# Designing a nanobody against a Mur ligase domain

The target was a bacterial Mur ligase C-terminal domain-containing protein.

Target sequence: MPHRIEFAGEKGEVKFYDDSKGTNVDAVLRALQTFSSPVILLLGGRDKDGNFEALKPLLSEKTKQAILFGEARERIEPQISQSVPISKEATLKAAIQTAYRIAKPGDIVLLSPGCASFDEFSNYKERGNFFKEEVKNL

Starting nanobody, numbered sequentially along the chain: QVQLQESGGGLVQAGGSLRLSCAASGNISNIDFMGWYRQAPGKEREFVAGIEDGDTGYADSVKGRFTISRDNAKNTVYLQMNSLKPEDTAVYYCAALDDLTVLQYWGQGTQVTVSS

Backbone model:
Amino acid sequence: MPHRIEFAGEKGEVKFYDDSKGTNVDAVLRALQTFSSPVILLLGGRDKDGNFEALKPLLSEKTKQAILFGEARERIEPQISQSVPISKEATLKAAIQTAYRIAKPGDIVLLSPGCASFDEFSNYKERGNFFKEEVKNL
Amino acid sequence: QVQLQESGGGLVQAGGSLRLSCAASGNISNIDFMGWYRQAPGKEREFVAGIEDGDTGYADSVKGRFTISRDNAKNTVYLQMNSLKPEDTAVYYCAALDDLTVLQYWGQGTQVTVSS
Repeated sequence: MPHRIEFAGEKGEVKFYDDSKGTNVDAVLRALQTFSSPVILLLGGRDKDGNFEALKPLLSEKTKQAILFGEARERIEPQISQSVPISKEATLKAAIQTAYRIAKPGDIVLLSPGCASFDEFSNYKERGNFFKEEVKNL
Repeated sequence: QVQLQESGGGLVQAGGSLRLSCAASGNISNIDFMGWYRQAPGKEREFVAGIEDGDTGYADSVKGRFTISRDNAKNTVYLQMNSLKPEDTAVYYCAALDDLTVLQYWGQGTQVTVSS
């Protein structure tokens, strides 16, 4: 399914997945449960008053790093920072670049934003297509 | 298939208001994103406003002047356009995105003309 945990490419034995349709916290929970390898999670956009504390058990279990991006990053950070190492970036582009820099062979980079796309994009399809294109250019 | 029917365009003086409507019909059970784009003569189509998973977004050029809303019972999205300027003159298109197929559907467009 496009933008629903869609394989977006592989670089340096790091696999990238596009879950841009994941515009709420419940979708992020489901996406994280899909993977057994260490996950670098891209989380952010425009917050819809999400309860990101609900992610804490899966973040501590499965997530190597959370990279918070966009408008929501400052509101998300205090909810989860005890459970996972945090990086913050102003944009999705910067978040993708940071994810690639810290990734090791076998890692998963997962865009599952938990947020609306309107701070940088017109809809989730545009956000997902942007992610896939940036991965190609890494 | 999804059909989108726009209405509410017309001619208005600068500083005036218009309200656009877009009714969606057909296979709409998987439609979440609905929004408005516009195209002025000689320019590319640009995003104006959208609703996605209950949240709203606006282009910087219209923020504070335009308001998007949705009546789920009628499957209709509205664009209230206040404090209109001549640069708002364009054909306004309704758009809808199907979550399963990822196809974006377009209305026929409605002309908005703002005279100075």

All structures and binding outcomes described here were predicted by computation, and none was measured.

## CDR2 and CDR3 around the target's F118 to K125 stretch

The first candidate carried G57S in the binder's CDR2, and it was predicted to be a far poorer binder than the starting design. G57 had only grazed the target's R46 and F118, yet with serine there, no reliable binding pose emerged. Glycine has no side chain and allows unusual backbone angles, so either crowding or backbone strain may have been responsible. The starting design remained the current lead.

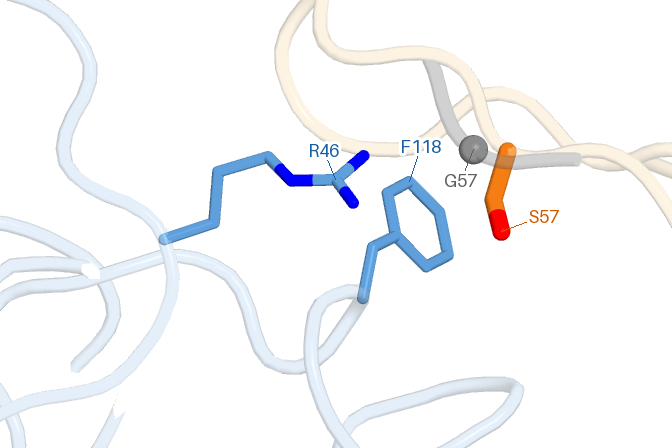
G57S beside target R46 and F118, with the old side chain in gray, the new one in orange and target residues in blue. Here and below, any dashes link polar atoms that lie close in one sampled model; the text goes by what most predictions agree on, which may be fewer bonds.

The modelled interaction of the L97I candidate gained strength over the current lead. In CDR3, L97 had rested against the target's helical residues Y124 and K125, and isoleucine kept both while also reaching N123. Elsewhere, binder D32 gained a salt bridge to target K21, and binder Y37 gained contact with target S122 and a hydrogen bond to N123. Branching closer to the backbone may have seated the whole binder more snugly. L97I was carried forward.

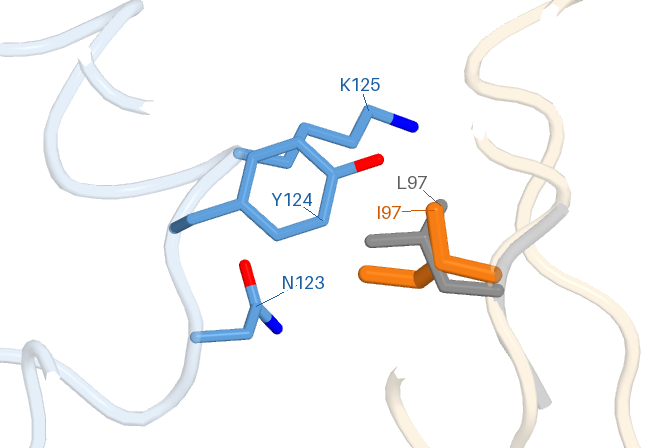
L97I with target N123, Y124 and K125.

There was reason to expect that V102Y, also in CDR3, made binding much weaker. Valine had nestled against target P2, H3 and K125, with a backbone hydrogen bond to K125. Tyrosine kept that bond, touched M1, P2, H3 and Y124, and added a hydrogen bond to the backbone of P2. Although packing against K125 was lost, the contacts did not readily explain so large a drop. Valine stayed.

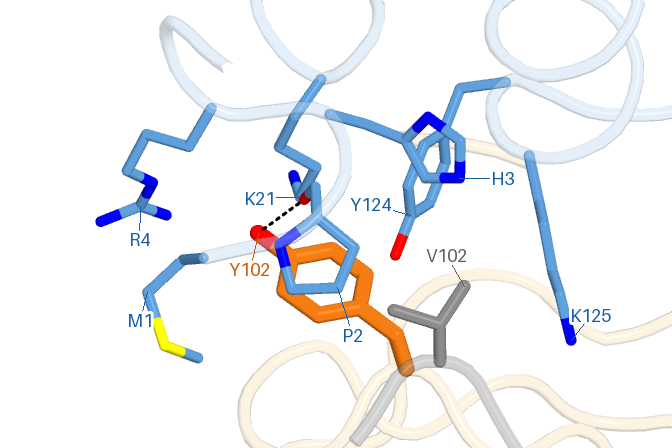
V102Y among target M1, P2, H3, Y124 and K125.

The next candidate introduced E52I in CDR2, and predicted binding was greatly diminished. E52 had hydrogen bonded to target S117 and to the backbones of S117 and Y124, while lying against F118, N123 and Y124. The isoleucine variant could not be placed on the target with confidence and was dropped. A hydrocarbon side chain cannot accept hydrogen bonds, which probably left this polar site unsatisfied.

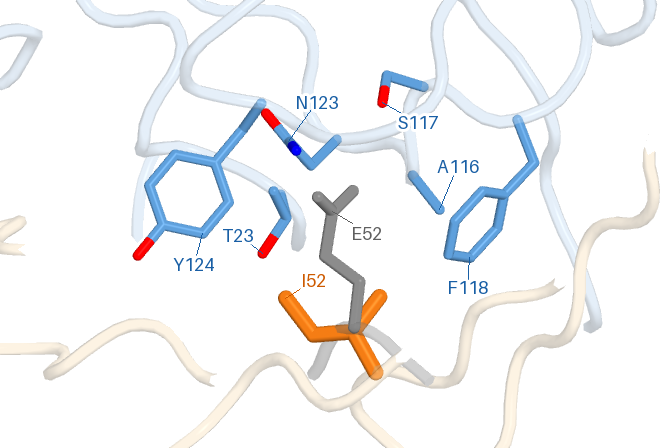
E52I with target S117, F118, N123 and Y124.

## The CDR2 glycines beside target F118

Incorporating G50D was predicted to reduce affinity sharply. Binder G50 had made only glancing contact with target F118, and the aspartate variant had no dependable pose. A charged group may have been forced into a tight space beside the aromatic ring. The current lead was unchanged.

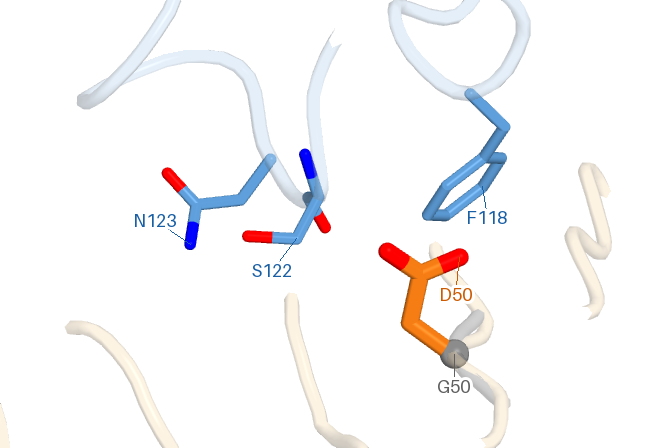
G50D laid onto the earlier design's pose, near target F118, S122 and N123.

With G57D, the nanobody was expected to be a much poorer binder than the current lead. The glycine's faint contacts with target R46 and F118 again gave way to an uncertain pose. Aspartate might have seemed a natural partner for R46, but it fared like neutral serine, suggesting that the loss of glycine mattered more than charge. G57 was retained.

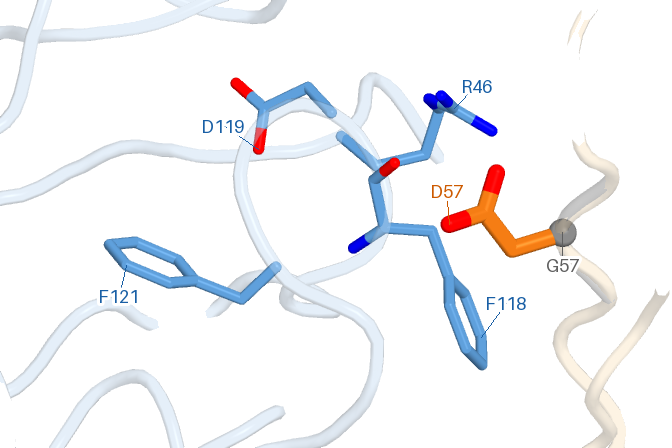
G57D overlaid on the earlier design's pose, with target R46, F118, D119 and F121.

## Packing and charge in CDR3 and CDR2

The computed interaction of the I97V candidate lost strength against the current lead. Isoleucine had spanned target N123, Y124 and K125, whereas valine reached only Y124. Valine has the same branching but one carbon fewer, so, taken with the leucine result, the position seemed to reward both shape and reach. I97 stayed.

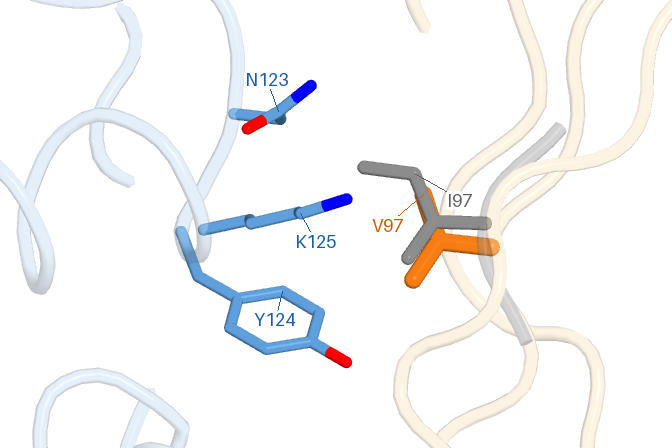
I97V beside target N123, Y124 and K125.

T56I in CDR2 was expected to make binding weaker. In the current lead, threonine had just brushed target R46 and F118, and isoleucine brushed only F118. Over in CDR3, binder D99 lost a salt bridge to target R4. The local contacts explained little, although that distant loss hinted at a shift in how the binder sat. The mutation was not kept.

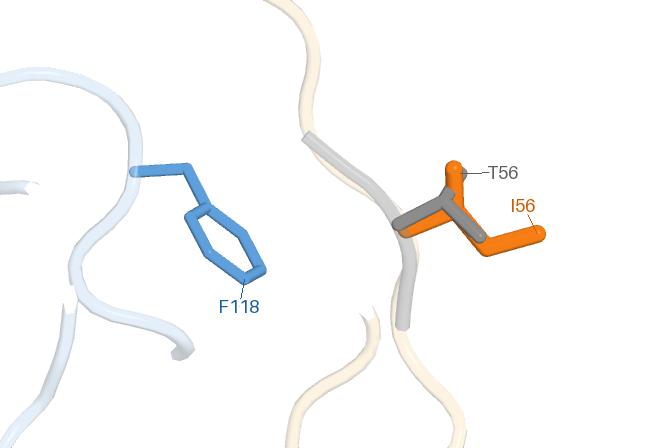
T56I next to target F118.

D99S was examined in CDR3, and it diminished predicted binding. Aspartate had formed salt bridges with target R4 and K21, leaned on K21 and hydrogen bonded to Y124. Serine scarcely reached K21 and Y124. Binder D32 picked up packing and a hydrogen bond with Y124, while binder I97 lost its packing against that residue. The rearrangement apparently could not replace a negative charge facing two basic side chains, and D99 was retained.

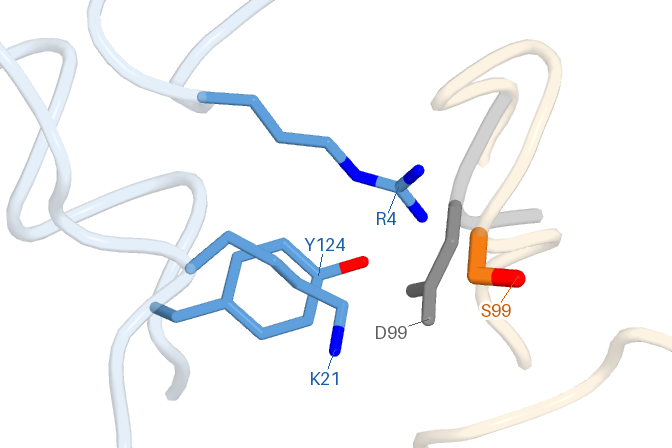
D99S with target R4, K21 and Y124.

Incorporating Q104M in CDR3 was predicted to boost affinity. Glutamine and methionine alike only skimmed target N123 and K125, so direct contacts did not account for the gain. Elsewhere, binder K63 no longer sat close to target R46, possibly easing repulsion between positive charges. However, binder Y37 lost a hydrogen bond to target S122, and binder D53 lost its salt bridge to target K48. Q104M joined L97I in the current lead.

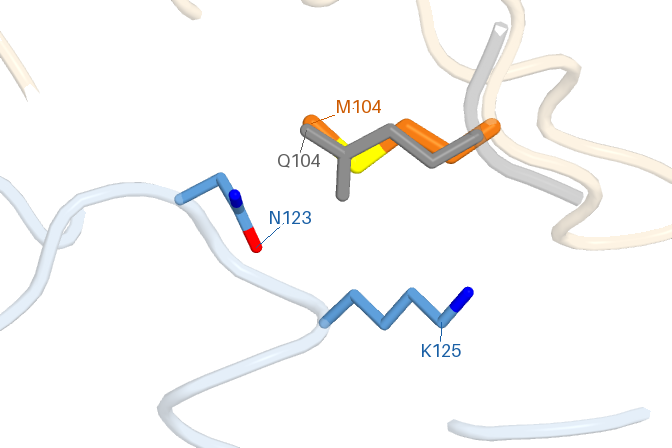
Q104M near target N123 and K125.

## Side-chain size beside target F118 and Y124

E52R gave a nanobody predicted to bind far more poorly than the current lead. Glutamate had been enclosed by target T23, A116, F118, N123 and Y124, with its hydrogen bonds to S117 and the backbone in place. Arginine, longer and oppositely charged, yielded no trustworthy pose and was rejected. Together with E52I, this suggested that the site needed a hydrogen bond acceptor of suitable size.

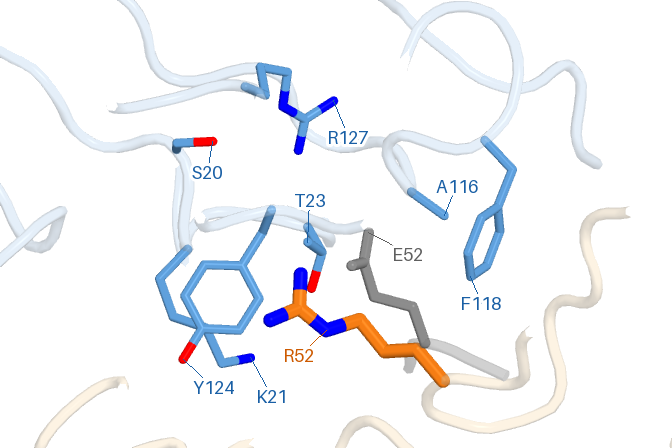
E52R laid onto the earlier design's pose, among target K21, T23, A116, F118 and Y124.

V102Y was tried again, now alongside M104, and the modelled interaction lost strength against the current lead. Tyrosine lay against target Y124 and K125, but gave up valine's contacts with P2 and H3 and its backbone hydrogen bond to K125. The ring may have been too large for the niche that valine occupied. The candidate was set aside.

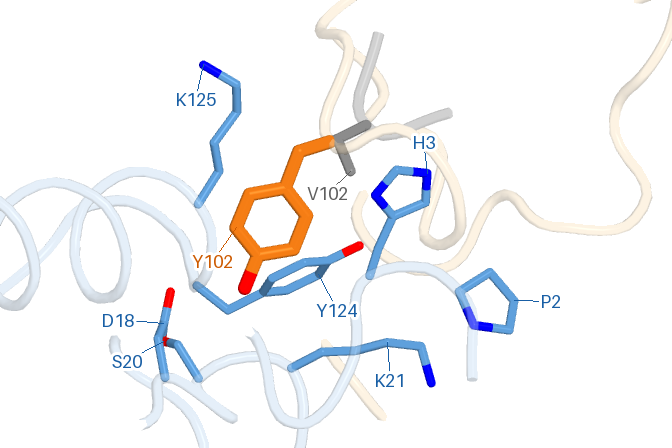
V102Y with target P2, H3, K21, Y124 and K125.

There was reason to expect much weaker binding from G50M. Where glycine had lightly touched target F118, methionine left the binder without a convincing pose. Since an acidic and a flexible hydrophobic side chain had fared alike, lack of room was a likelier cause than polarity. G50 stayed.

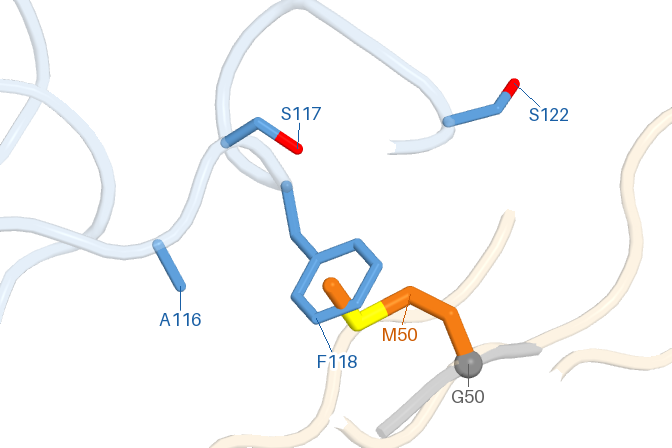
G50M overlaid on the earlier design's pose, beside target A116, S117, F118 and S122.

## The target's R46 loop and N-terminus

The next candidate carried D55T in CDR2, and predicted binding was enhanced. Aspartate had contacted target K48 and A116 and formed a salt bridge with K48. Threonine instead settled against R46 and A116, and binder G54 gained a backbone hydrogen bond to K48, although binder Y37 lost its packing against target S122. Salt bridges near solvent often contribute little, so the new packing and hydrogen bond may have outweighed the charge pair. D55T entered the current lead.

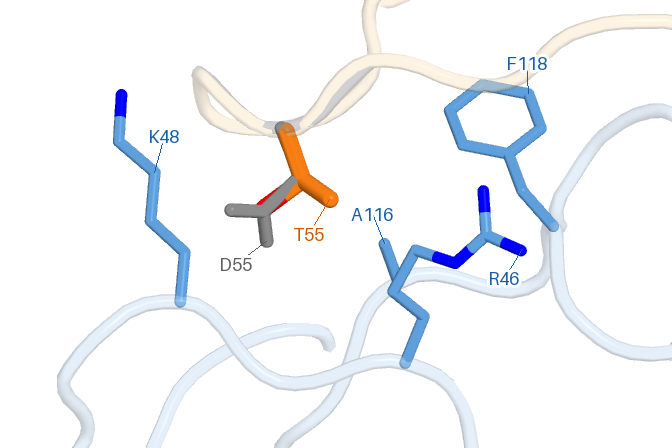
D55T with target R46, K48, A116 and F118.

Incorporating V102Y into this updated lead was predicted to reduce affinity. Tyrosine rested on target K21 and Y124, abandoning valine's hold on P2, H3 and K125. Binder D32 and D99 both lost their salt bridges to K21, and binder L100 lost contact with target M1. Tyrosine had made different contacts in each background and trailed valine every time, consistent with a ring that fitted this spot poorly. V102 was retained.

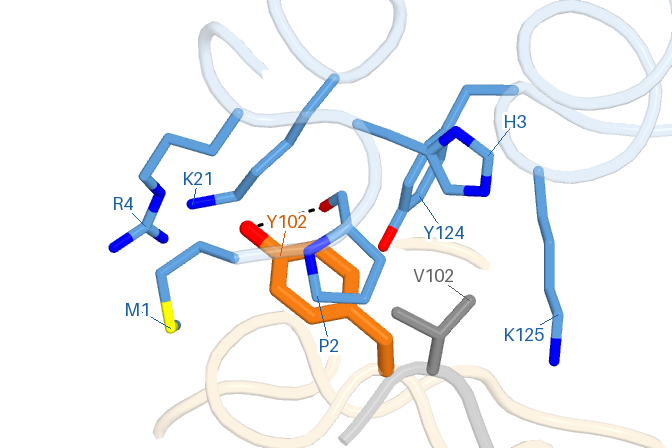
V102Y near target M1, P2, H3, K21, Y124 and K125.

## The whole interface

The best design combined D55T, L97I and Q104M, and it was predicted to bind far better than the starting nanobody, with a confidently modelled interface.

Final sequence: QVQLQESGGGLVQAGGSLRLSCAASGNISNIDFMGWYRQAPGKEREFVAGIEDGTTGYADSVKGRFTISRDNAKNTVYLQMNSLKPEDTAVYYCAAIDDLTVLMYWGQGTQVTVSS

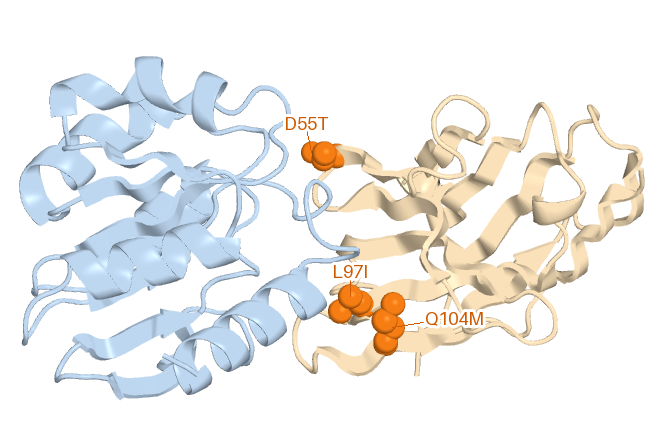
The final complex, with the target in pale blue, the binder in pale orange and the side chains changed by D55T, L97I and Q104M as orange spheres.

The predictions favored a binder anchored by two acidic side chains. Binder E52 supplied hydrogen bonds to target S117 and the Y124 backbone, while binder D99 paired with target R4 and K21, supported at K21 by binder D32. In the final model, the binder's aromatic F33 and F47 covered target F118, and its Y37 and D53 added hydrogen bonds, although these four positions and D32 were never varied.

For packing, the predictions preferred medium-sized, beta-branched residues in the binder: isoleucine at 97 against target N123 and Y124, valine at 102 against P2, H3 and K125, and threonine at 55 against R46 and A116. They also favored threonine at 56 and methionine at 104, for less evident reasons.

The changes they disfavored in the binder were adding side chains at G50 or G57, removing the carboxylates at 52 or 99, shortening I97, and placing isoleucine at 56 or tyrosine at 102. On this surface, a close fit appeared to count for more than extra bulk or a longer list of contacts.